# Side-chain changes in a minibinder against a multi-ubiquitin domain-containing protein

An exposed strand edge offers backbone hydrogen bonds to a partner, but water competes for each of them. This site on a multi-ubiquitin domain-containing protein from *Natronococcus* posed that problem, with the added difficulty that its hydrophobic side chains lay among acidic and polar loops.

Target sequence: MPQSVIVNGEEILVGENTTITVLRKAAGISDETIAFYQTDNDVVRLLQDDDVITEQVPEGATIEFHPGQIGLRSEDHSNDTRR

Starting binder: SPSEEEKEELIEFIESILKRYDEGEDGVDIEIIKEAIKDFYNWYQPEKGGRKPLEVDGLTKKTLMKVLKIYLKQLENQ

Predicted structure:
């Protein structure tokens, strides 16, 4: 059964056997990024290249790919000098 | 500054893990790999101020090593 996920703000339909590796190829996303999504409980969950998306990710979830910054929403409102 | 010194120590730690892994996957304990990932996660983002929990359990050693390689590349590009 196809399922939708959001990647870079676009809705993409994924099939029952679609892995993260396949999604990367279809969307032109570098292998040198970390795939993850945030659960309903605000936990950052990493996705493995061999993970089947429909088994690991809820419908409509946003899957993110980052070159090393995982789970950061922002560095807003810090009066601290950034180090 | 302590953060620059900590960066160099973290690079050396991650590089040693990568070298041992390349010499044989059994040469690196998965808990050591998880520790390195958590060390980078804490270093890159200050613990103060609402950092979201990172789930590292249940991942394969291969996936964890890929994450470490990406982290090292990020560190070296700064």
């Amino acid at each position: 059964m196809p399922q939708s996920v959001i990647v870079n703000g676009e809705e993409i339909l994924v099939g029952e056997n679609t892995t993260i590796t396949v999604l990367r190829k279809a969307a032109g996303i570098s292998d040198e990024t970390i795939a993850f999504y945030q659960t309903d409980n605000d936990v950052v969950r990493l996705l493995q290249d061999d993970d089947v998306i429909t088994e690991q990710v809820p419908e409509g979830a946003t899957i993110e790919f980052h070159p090393g910054q995982i789970g950061l929403r922002s560095e807003d409102h810090s009066n601290d000098t950034r180090r | 500054s302590p953060s620059e010194e900590e960066k160099e120590e973290l690079i050396e730690f991650i590089e040693s893990i990568l070298k041992r892994y390349d010499e044989g996957e059994d040469g690196v304990d998965i808990e050591i790999i998880k520790e390195a990932i958590k060390d980078f996660y804490n270093w890159y983002q200050p613990e103060k101020g609402g950092r979201k929990p990172l789930e590292v359990d249940g991942l394969t050693k291969k996936t964890l090593m890929k994450v470490l390689k990406i982290y090292l590349k990020q560190l070296e590009n700064q």

In the starting design, a binder loop paired with the backbone of target Val44. The binder's third helix lay across target Ile34, and its second helix approached target Gln69. All structures and binding effects were computed rather than measured. Each mutant was built on, and compared with, the best design so far, called the baseline. Changed residues always belong to the binder.

## Tyr44Gln and Gln74Phe

Tyr44, in the second helix, hydrogen-bonded to target Gln69 and rested against it and Leu72. Gln74, in the third, touched target Gly68. The mutant was a better predicted binder and became the baseline. Gln44 hydrogen-bonded to the backbone of target Gly68, while Phe74 covered Gly68 and Gln69. Glycine leaves its backbone accessible to an amide or a flat ring, so either change may have helped.

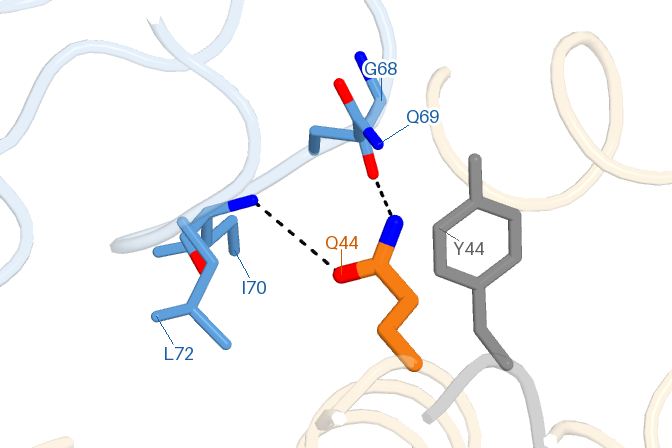
Tyr44Gln beside target Gly68, Gln69, Ile70 and Leu72, with the old side chain gray, the new one orange and the target blue. Here and below, any dashes link polar atoms that lie close in one sampled model; only those that persist from model to model count as bonds in the text.

## Phe40Tyr, Gln44Met, Pro53Tyr and Lys66Glu

Phe40 grazed target Gly68, whose backbone bonded to Gln44. Loop residue Pro53 touched target Val43 and paired with Val44. Lys66, in the third helix, lay near target Arg24, bonded to the Asp31 backbone and formed a salt bridge with Asp49. The modelled interaction became far weaker. No reliable pose emerged, possibly because Glu66 repelled Asp49 and Met44 could not replace the amide's hydrogen bond.

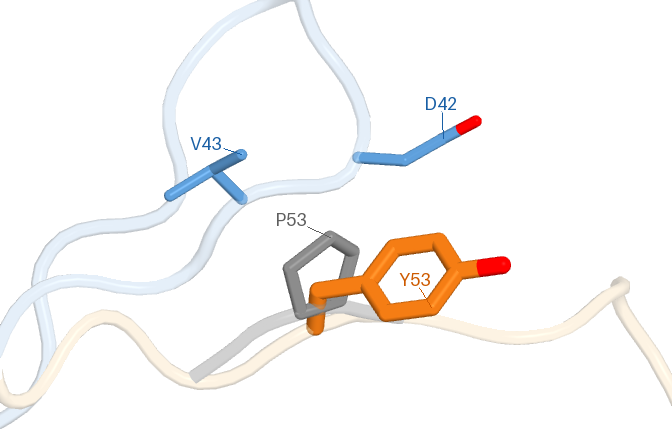
Pro53Tyr near target Asp42 and Val43.

## Gly50Leu and Pro53Lys

Gly50, in the loop, had no steady contact, whereas Pro53 leaned on target Val43. Predicted binding stayed about level, and the baseline was kept. Leu50 only brushed target Leu72. Lys53 gave up the Val43 contact but paired with the target backbone at Asp42 as well as Val44. Elsewhere, the loop gained contacts with target Leu46, perhaps offsetting a lost bond from binder Thr60 to target Gln48.

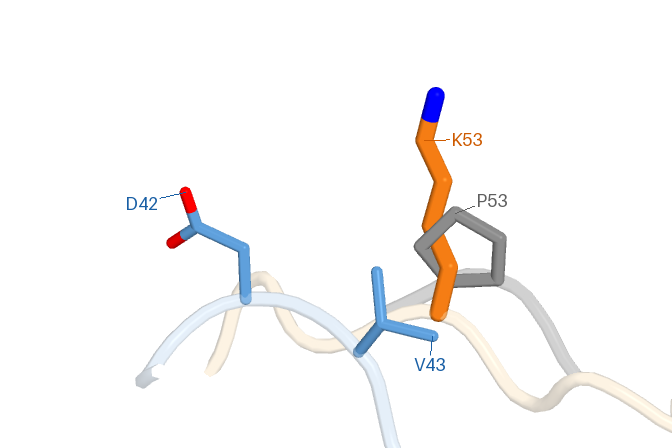
Pro53Lys beside target Asp42 and Val43.

## Pro53Lys and Lys69Arg

The same proline was replaced along with Lys69, a third-helix residue without a steady partner. The modelled interaction was essentially unchanged. Lys53 again paired with target Asp42 and Val44, Arg69 found no partner, and binder Gln45 left target Leu72. Position 53 seemed to contribute mainly through its backbone.

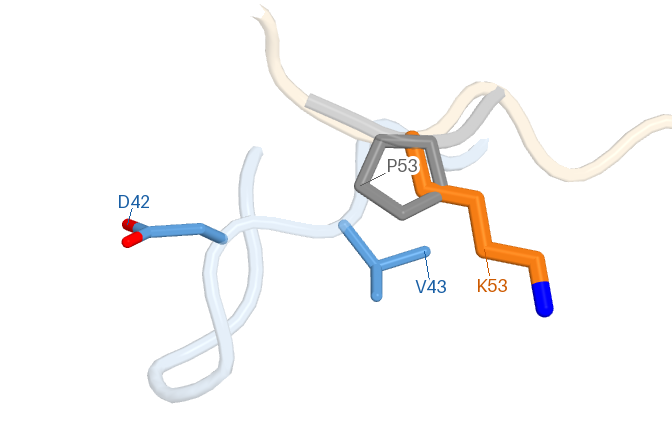
Pro53Lys with target Asp42 and Val43.

## Phe40Ile, Gln45His, Lys66Gln and Lys73Phe

Phe40 skimmed target Gly68, and Gln45 touched target Leu72. Lys66 and Lys73 formed the third helix's salt bridges to target Asp49 and Glu32, respectively. This was a far poorer predicted binder, with no dependable pose. Removing both positive charges from an acidic surface was a plausible cause.

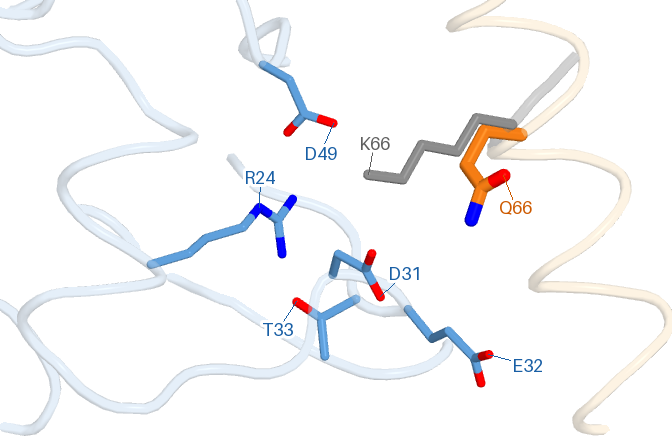
Lys66Gln, laid onto the earlier pose, near target Arg24, Asp31 and Asp49.

## Phe40Trp, Gly58Ser, Leu59Met and Lys66Ala

Phe40 lightly touched target Gly68, as Gly58 did target Gln48. Leu59 lay against target Leu46 and Gln48, and Lys66 paired with target Asp49. Predicted binding weakened sharply, and the binder could not be placed with confidence. Alanine could form no salt bridge, although altered loop packing or the bulkier tryptophan might also have mattered.

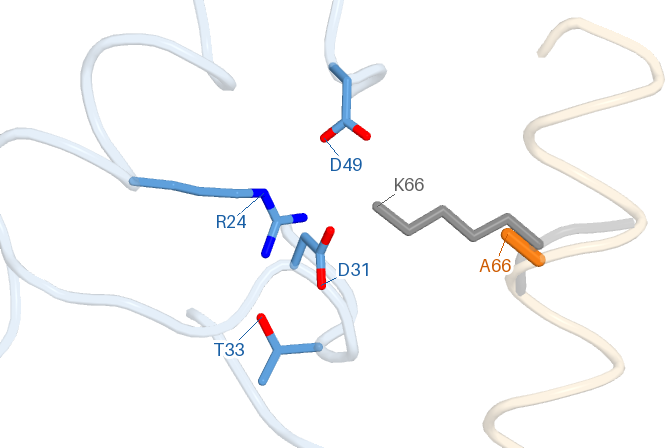
Lys66Ala, overlaid on the earlier pose, near target Arg24, Asp31 and Asp49.

## Tyr41Ile, Glu55Arg, Lys73Met and Phe74Leu

Tyr41, in the second helix, rested on target Ile70, and Phe74 on target Gly68 and Gln69. Glu55 paired with the target Val44 backbone and formed a salt bridge with Arg45, while Lys73 bridged to target Glu32. The result was a much poorer predicted binder whose position remained uncertain. Arg55 would have faced a like charge, and a second salt bridge and both aromatic rings were also removed.

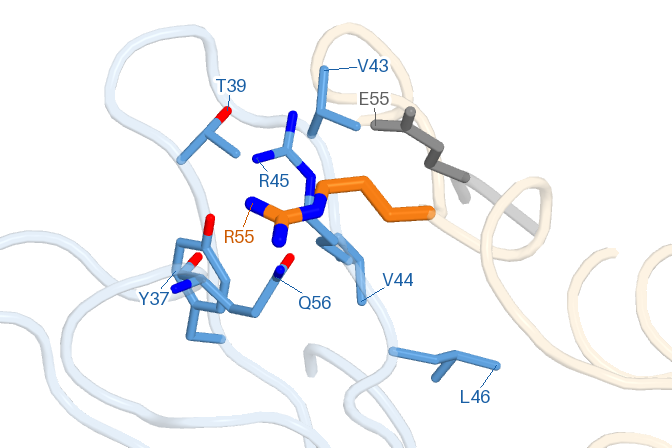
Glu55Arg, superposed on the earlier pose, near target Val44, Arg45 and Leu46.

## Lys52Ile, Glu55Asp, Gly58Glu and Lys66Arg

Lys52 hydrogen-bonded to target Gln38 and lay along Asp42 and Val44. Gly58 grazed target Gln48, while Glu55 and Lys66 paired with target Arg45 and Asp49. The modelled interaction was far weaker and yielded no trustworthy pose. Positions 55 and 66 kept their charges, so the lost Lys52 bond, a side chain at 58 or arginine's different shape may have been responsible.

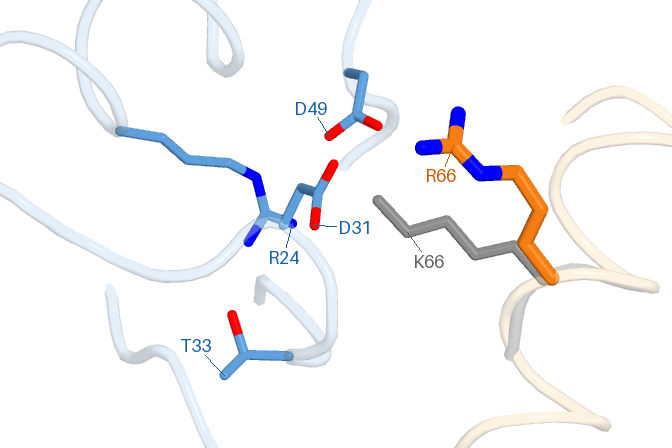
Lys66Arg, placed on the earlier pose, near target Arg24, Asp31 and Asp49.

## Glu55Pro and Tyr71Leu

Glu55 engaged target Val44 and Arg45. Tyr71, in the third helix, touched target Ile34, Gly68 and Ile70. A far poorer predicted binder resulted, without a credible pose. Proline has neither a backbone NH nor a charge, so it probably disrupted strand pairing along with the salt bridge; the part played by Leu71 was unresolved.

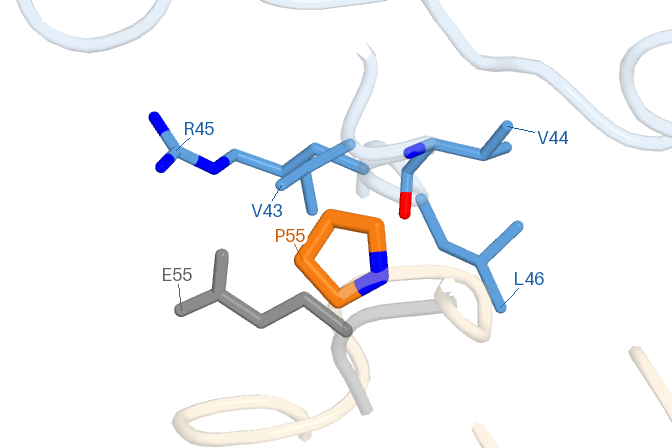
Glu55Pro, laid onto the earlier pose, beside target Val43 to Leu46.

## Pro53Asn, Glu55Leu, Lys66Phe and Tyr71Lys

Pro53 and Glu55 both paired with target Val44. Glu55 and Lys66 bridged to target Arg45 and Asp49, and Tyr71 covered target Ile34. The modelled interaction weakened greatly, leaving no convincing pose. The likely difficulty was mismatched chemistry, with hydrophobic groups facing charges and a lysine facing isoleucine.

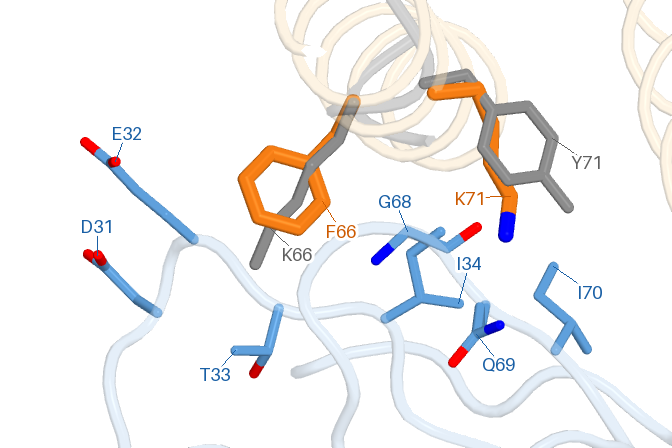
Lys66Phe and Tyr71Lys, overlaid on the earlier pose, near target Asp31, Ile34 and Ile70.

## Pro46Glu, Pro53Tyr, Lys66Thr and Ile70His

The prolines touched target Leu72 and Val43, respectively, and Lys66 paired with target Asp49. Binder Ile70 nestled among target Glu32, Thr33, Ile34 and Pro67. This mutant was a much poorer predicted binder. Glu46 and Thr66 had no steady partners, His70 retained only target Glu32 and Ile34, and binder Phe74 lost target Gln69. Tyr53 kept the proline's contacts and added a backbone bond to target Asp42, suggesting that the damage lay elsewhere.

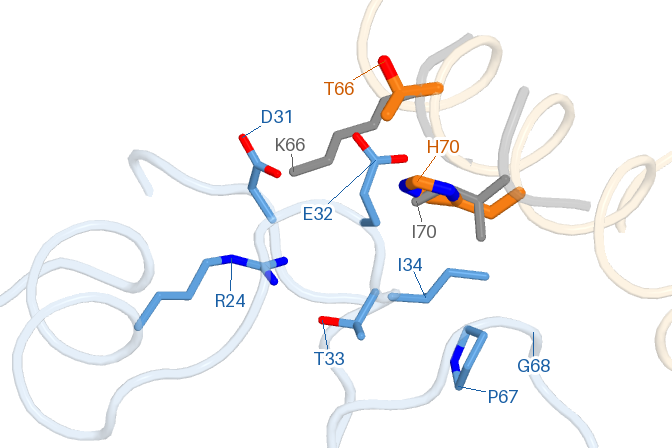
Ile70His and Lys66Thr near target Asp31, Glu32, Ile34 and Pro67.

## Tyr41Asn and Gly58Gln

Tyr41 lay on target Ile70, and Gly58 made slight contact with target Gln48. Predicted binding fell steeply, and no pose was reliable. Asparagine would cover isoleucine poorly, and glutamine might have denied the loop a conformation available to glycine.

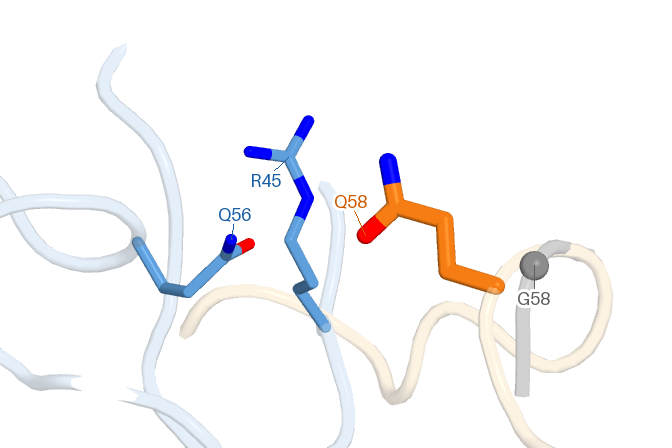
Gly58Gln, superposed on the earlier pose, near target Arg45 and Gln56.

## Pro53Lys, Gly58Pro, Ile70Leu and Lys73Leu

Pro53 and Gly58 bordered target Val43 and Gln48. Binder Ile70 sat against target Ile34 and its neighbours, and Lys73 paired with target Glu32. The modelled interaction grew far weaker, with no confidently placed complex. Since Lys53 had been tolerated before, a stiffened loop, altered packing or the missing salt bridge were likelier causes.

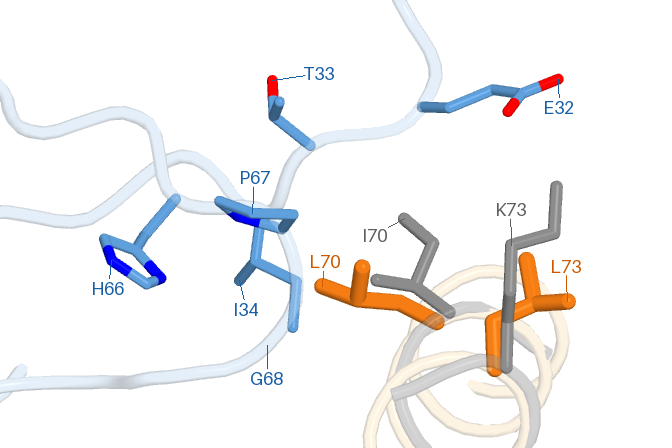
Ile70Leu and Lys73Leu, placed on the earlier pose, near target Glu32, Ile34 and Pro67.

## Tyr41Phe and Lys69Arg

Tyr41 contacted target Ile70, while Lys69 had no steady partner. The changes made little difference to predicted binding and were not retained. Phe41 reached target Val44 as well as Ile70, and Arg69 remained unengaged. The tyrosine hydroxyl thus appeared dispensable.

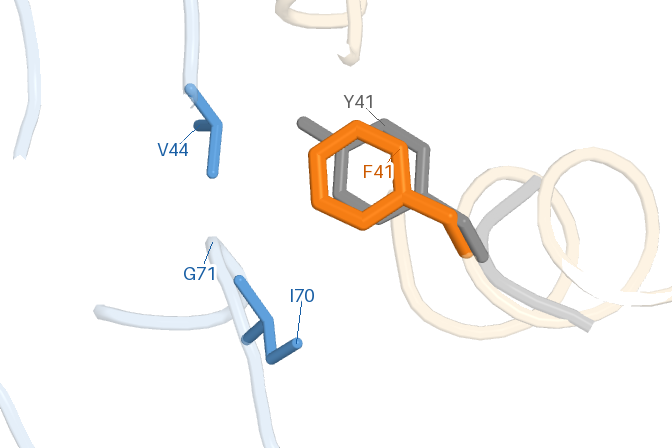
Tyr41Phe near target Val44, Ile70 and Gly71.

## Glu12Lys, Glu55Asp, Thr63Ser and Tyr71Met

Glu12, in the first helix, made no steady contact. Glu55 engaged target Val44 and Arg45, Thr63 hydrogen-bonded to target Gln48, and Tyr71 touched target Ile34, Gly68 and Ile70. The modelled interaction became stronger, and this mutant replaced the baseline.

Asp55 kept its predecessor's bonds, lay against target Arg45 and added a backbone bond to Leu46. Ser63 still bonded to target Gln48, Met71 touched only target Ile34, and Lys12 had no partner. Binder Val56 now reached target Leu46, and the Gly58 backbone bonded to target Gln48 as Thr60 lost a bond there. Closer seating of the loop may explain the gain, but no change was isolated, and Asp55 had also appeared in a far poorer predicted binder.

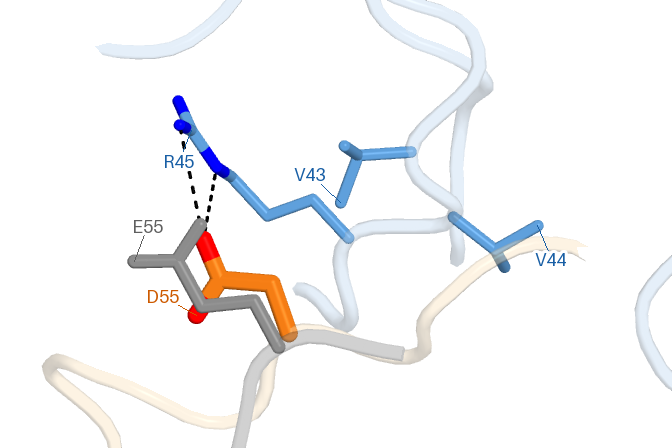
Glu55Asp beside target Val43, Val44 and Arg45.

## Lys66Glu and Phe74Tyr

In the new baseline, Lys66 bridged to target Asp49 and Phe74 rested on target Gly68. The pair produced a far poorer predicted binder with no dependable pose. Repulsion between Glu66 and Asp49 was the simplest explanation, though the added hydroxyl could not be excluded.

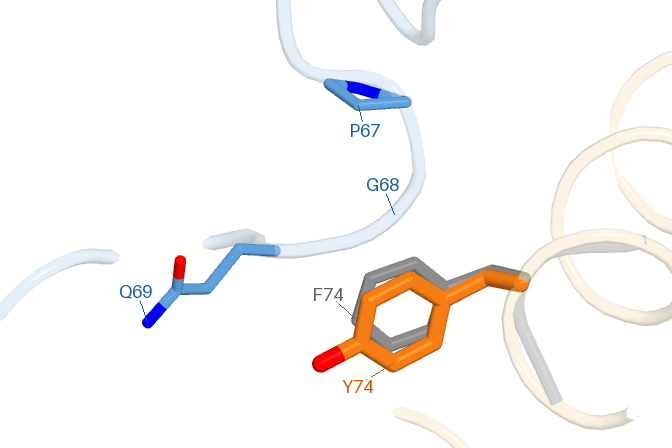
Phe74Tyr, laid onto the earlier pose, beside target Pro67, Gly68 and Gln69.

## Pro53Lys and Val56Ile

Pro53 touched target Val43 and paired with Val44, and Val56 touched target Leu46. The modelled interaction held roughly steady, so the baseline stood. Lys53 again traded the Val43 contact for a backbone bond to target Asp42. Ile56 stayed on target Leu46, joined by binder Val67, so the extra methylene apparently fitted without benefit.

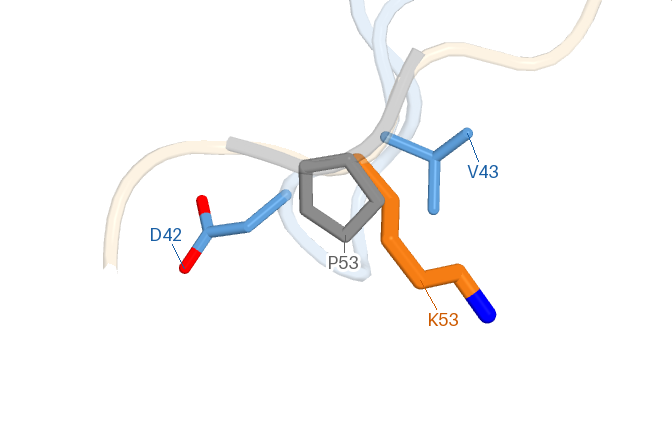
Pro53Lys alongside target Asp42 and Val43.

## Gly50Lys, Ile70Val, Met71Gly and Lys73Arg

Gly50 had no steady partner. Binder Ile70 and Met71 shared target Ile34, and Lys73 bridged to target Glu32. This mutant was neither an appreciably better nor a poorer predicted binder. Arg73 preserved the bridge, Val70 lost only target Pro67, and Lys50 and Gly71 were unengaged. New contacts from binder Phe40 to target Ile70 and from binder Val67 to target Leu46 may have compensated.

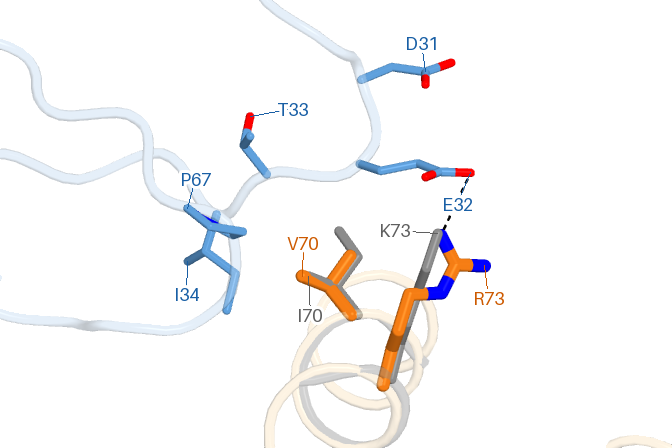
Ile70Val and Lys73Arg near target Glu32, Thr33, Ile34 and Pro67.

## Tyr41Phe and Gly50Leu

Tyr41 rested on target Ile70, and Gly50 had no lasting contact. Predicted binding scarcely moved. Phe41 added target Val44, binder Val67 reached target Leu46, and Leu50 found no partner. These gains were perhaps balanced by binder Gln45 losing its bond to target Ile70 and binder Lys52 leaving target Asp42.

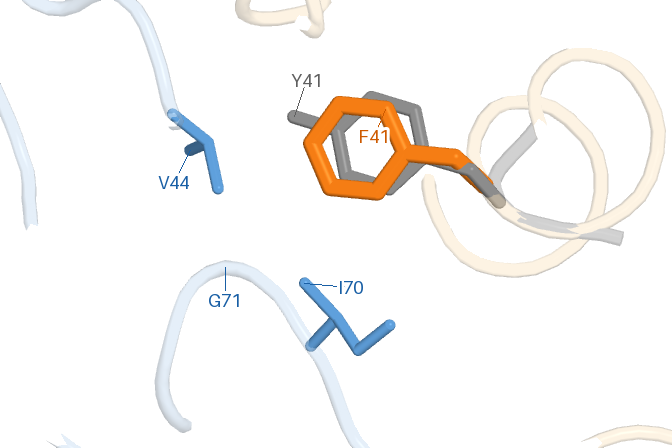
Tyr41Phe beside target Val44, Ile70 and Gly71.

## The final design and the demands of the site

The best design carried Glu12Lys, Tyr44Gln, Glu55Asp, Thr63Ser, Tyr71Met and Gln74Phe. It was a far better predicted binder than the starting design, with a confidently modelled interface.

Final binder: SPSEEEKEELIKFIESILKRYDEGEDGVDIEIIKEAIKDFYNWQQPEKGGRKPLDVDGLTKKSLMKVLKIMLKFLENQ

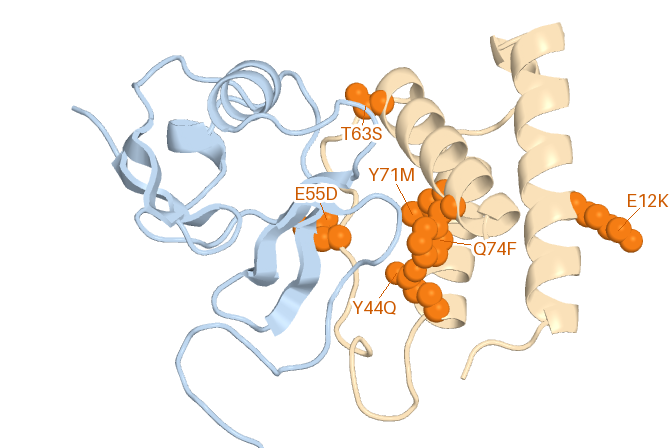
The final complex, with the target pale blue, the binder pale orange and side chains differing from the start as orange spheres.

The predictions favored a binder loop paired with the backbone of target Val44 and Leu46, with hydrophobic residues at 54, 56 and 59 covering Leu46. They favored an acid at binder 55 for target Arg45, lysine at 66 for target Asp49, and lysine or arginine at 73 for target Glu32. Lys52 and a small hydroxyl residue at 63 served target Gln38 and Gln48. Target Ile34 was best met by valine at binder 67 and isoleucine or valine at 70, and the target's Gly68 to Ile70 loop by an aromatic ring at 41, glutamine at 44 and phenylalanine at 74. Binder positions 50, 53 and 69 tolerated the right substitutes, and 71 accepted methionine or even glycine.

The changes to avoid were inferred only from combinations. Every mutant that replaced Phe40, Gly58 or Lys66, or removed the acid at 55, the ring at 41 or the positive charge at 73, was a far poorer predicted binder.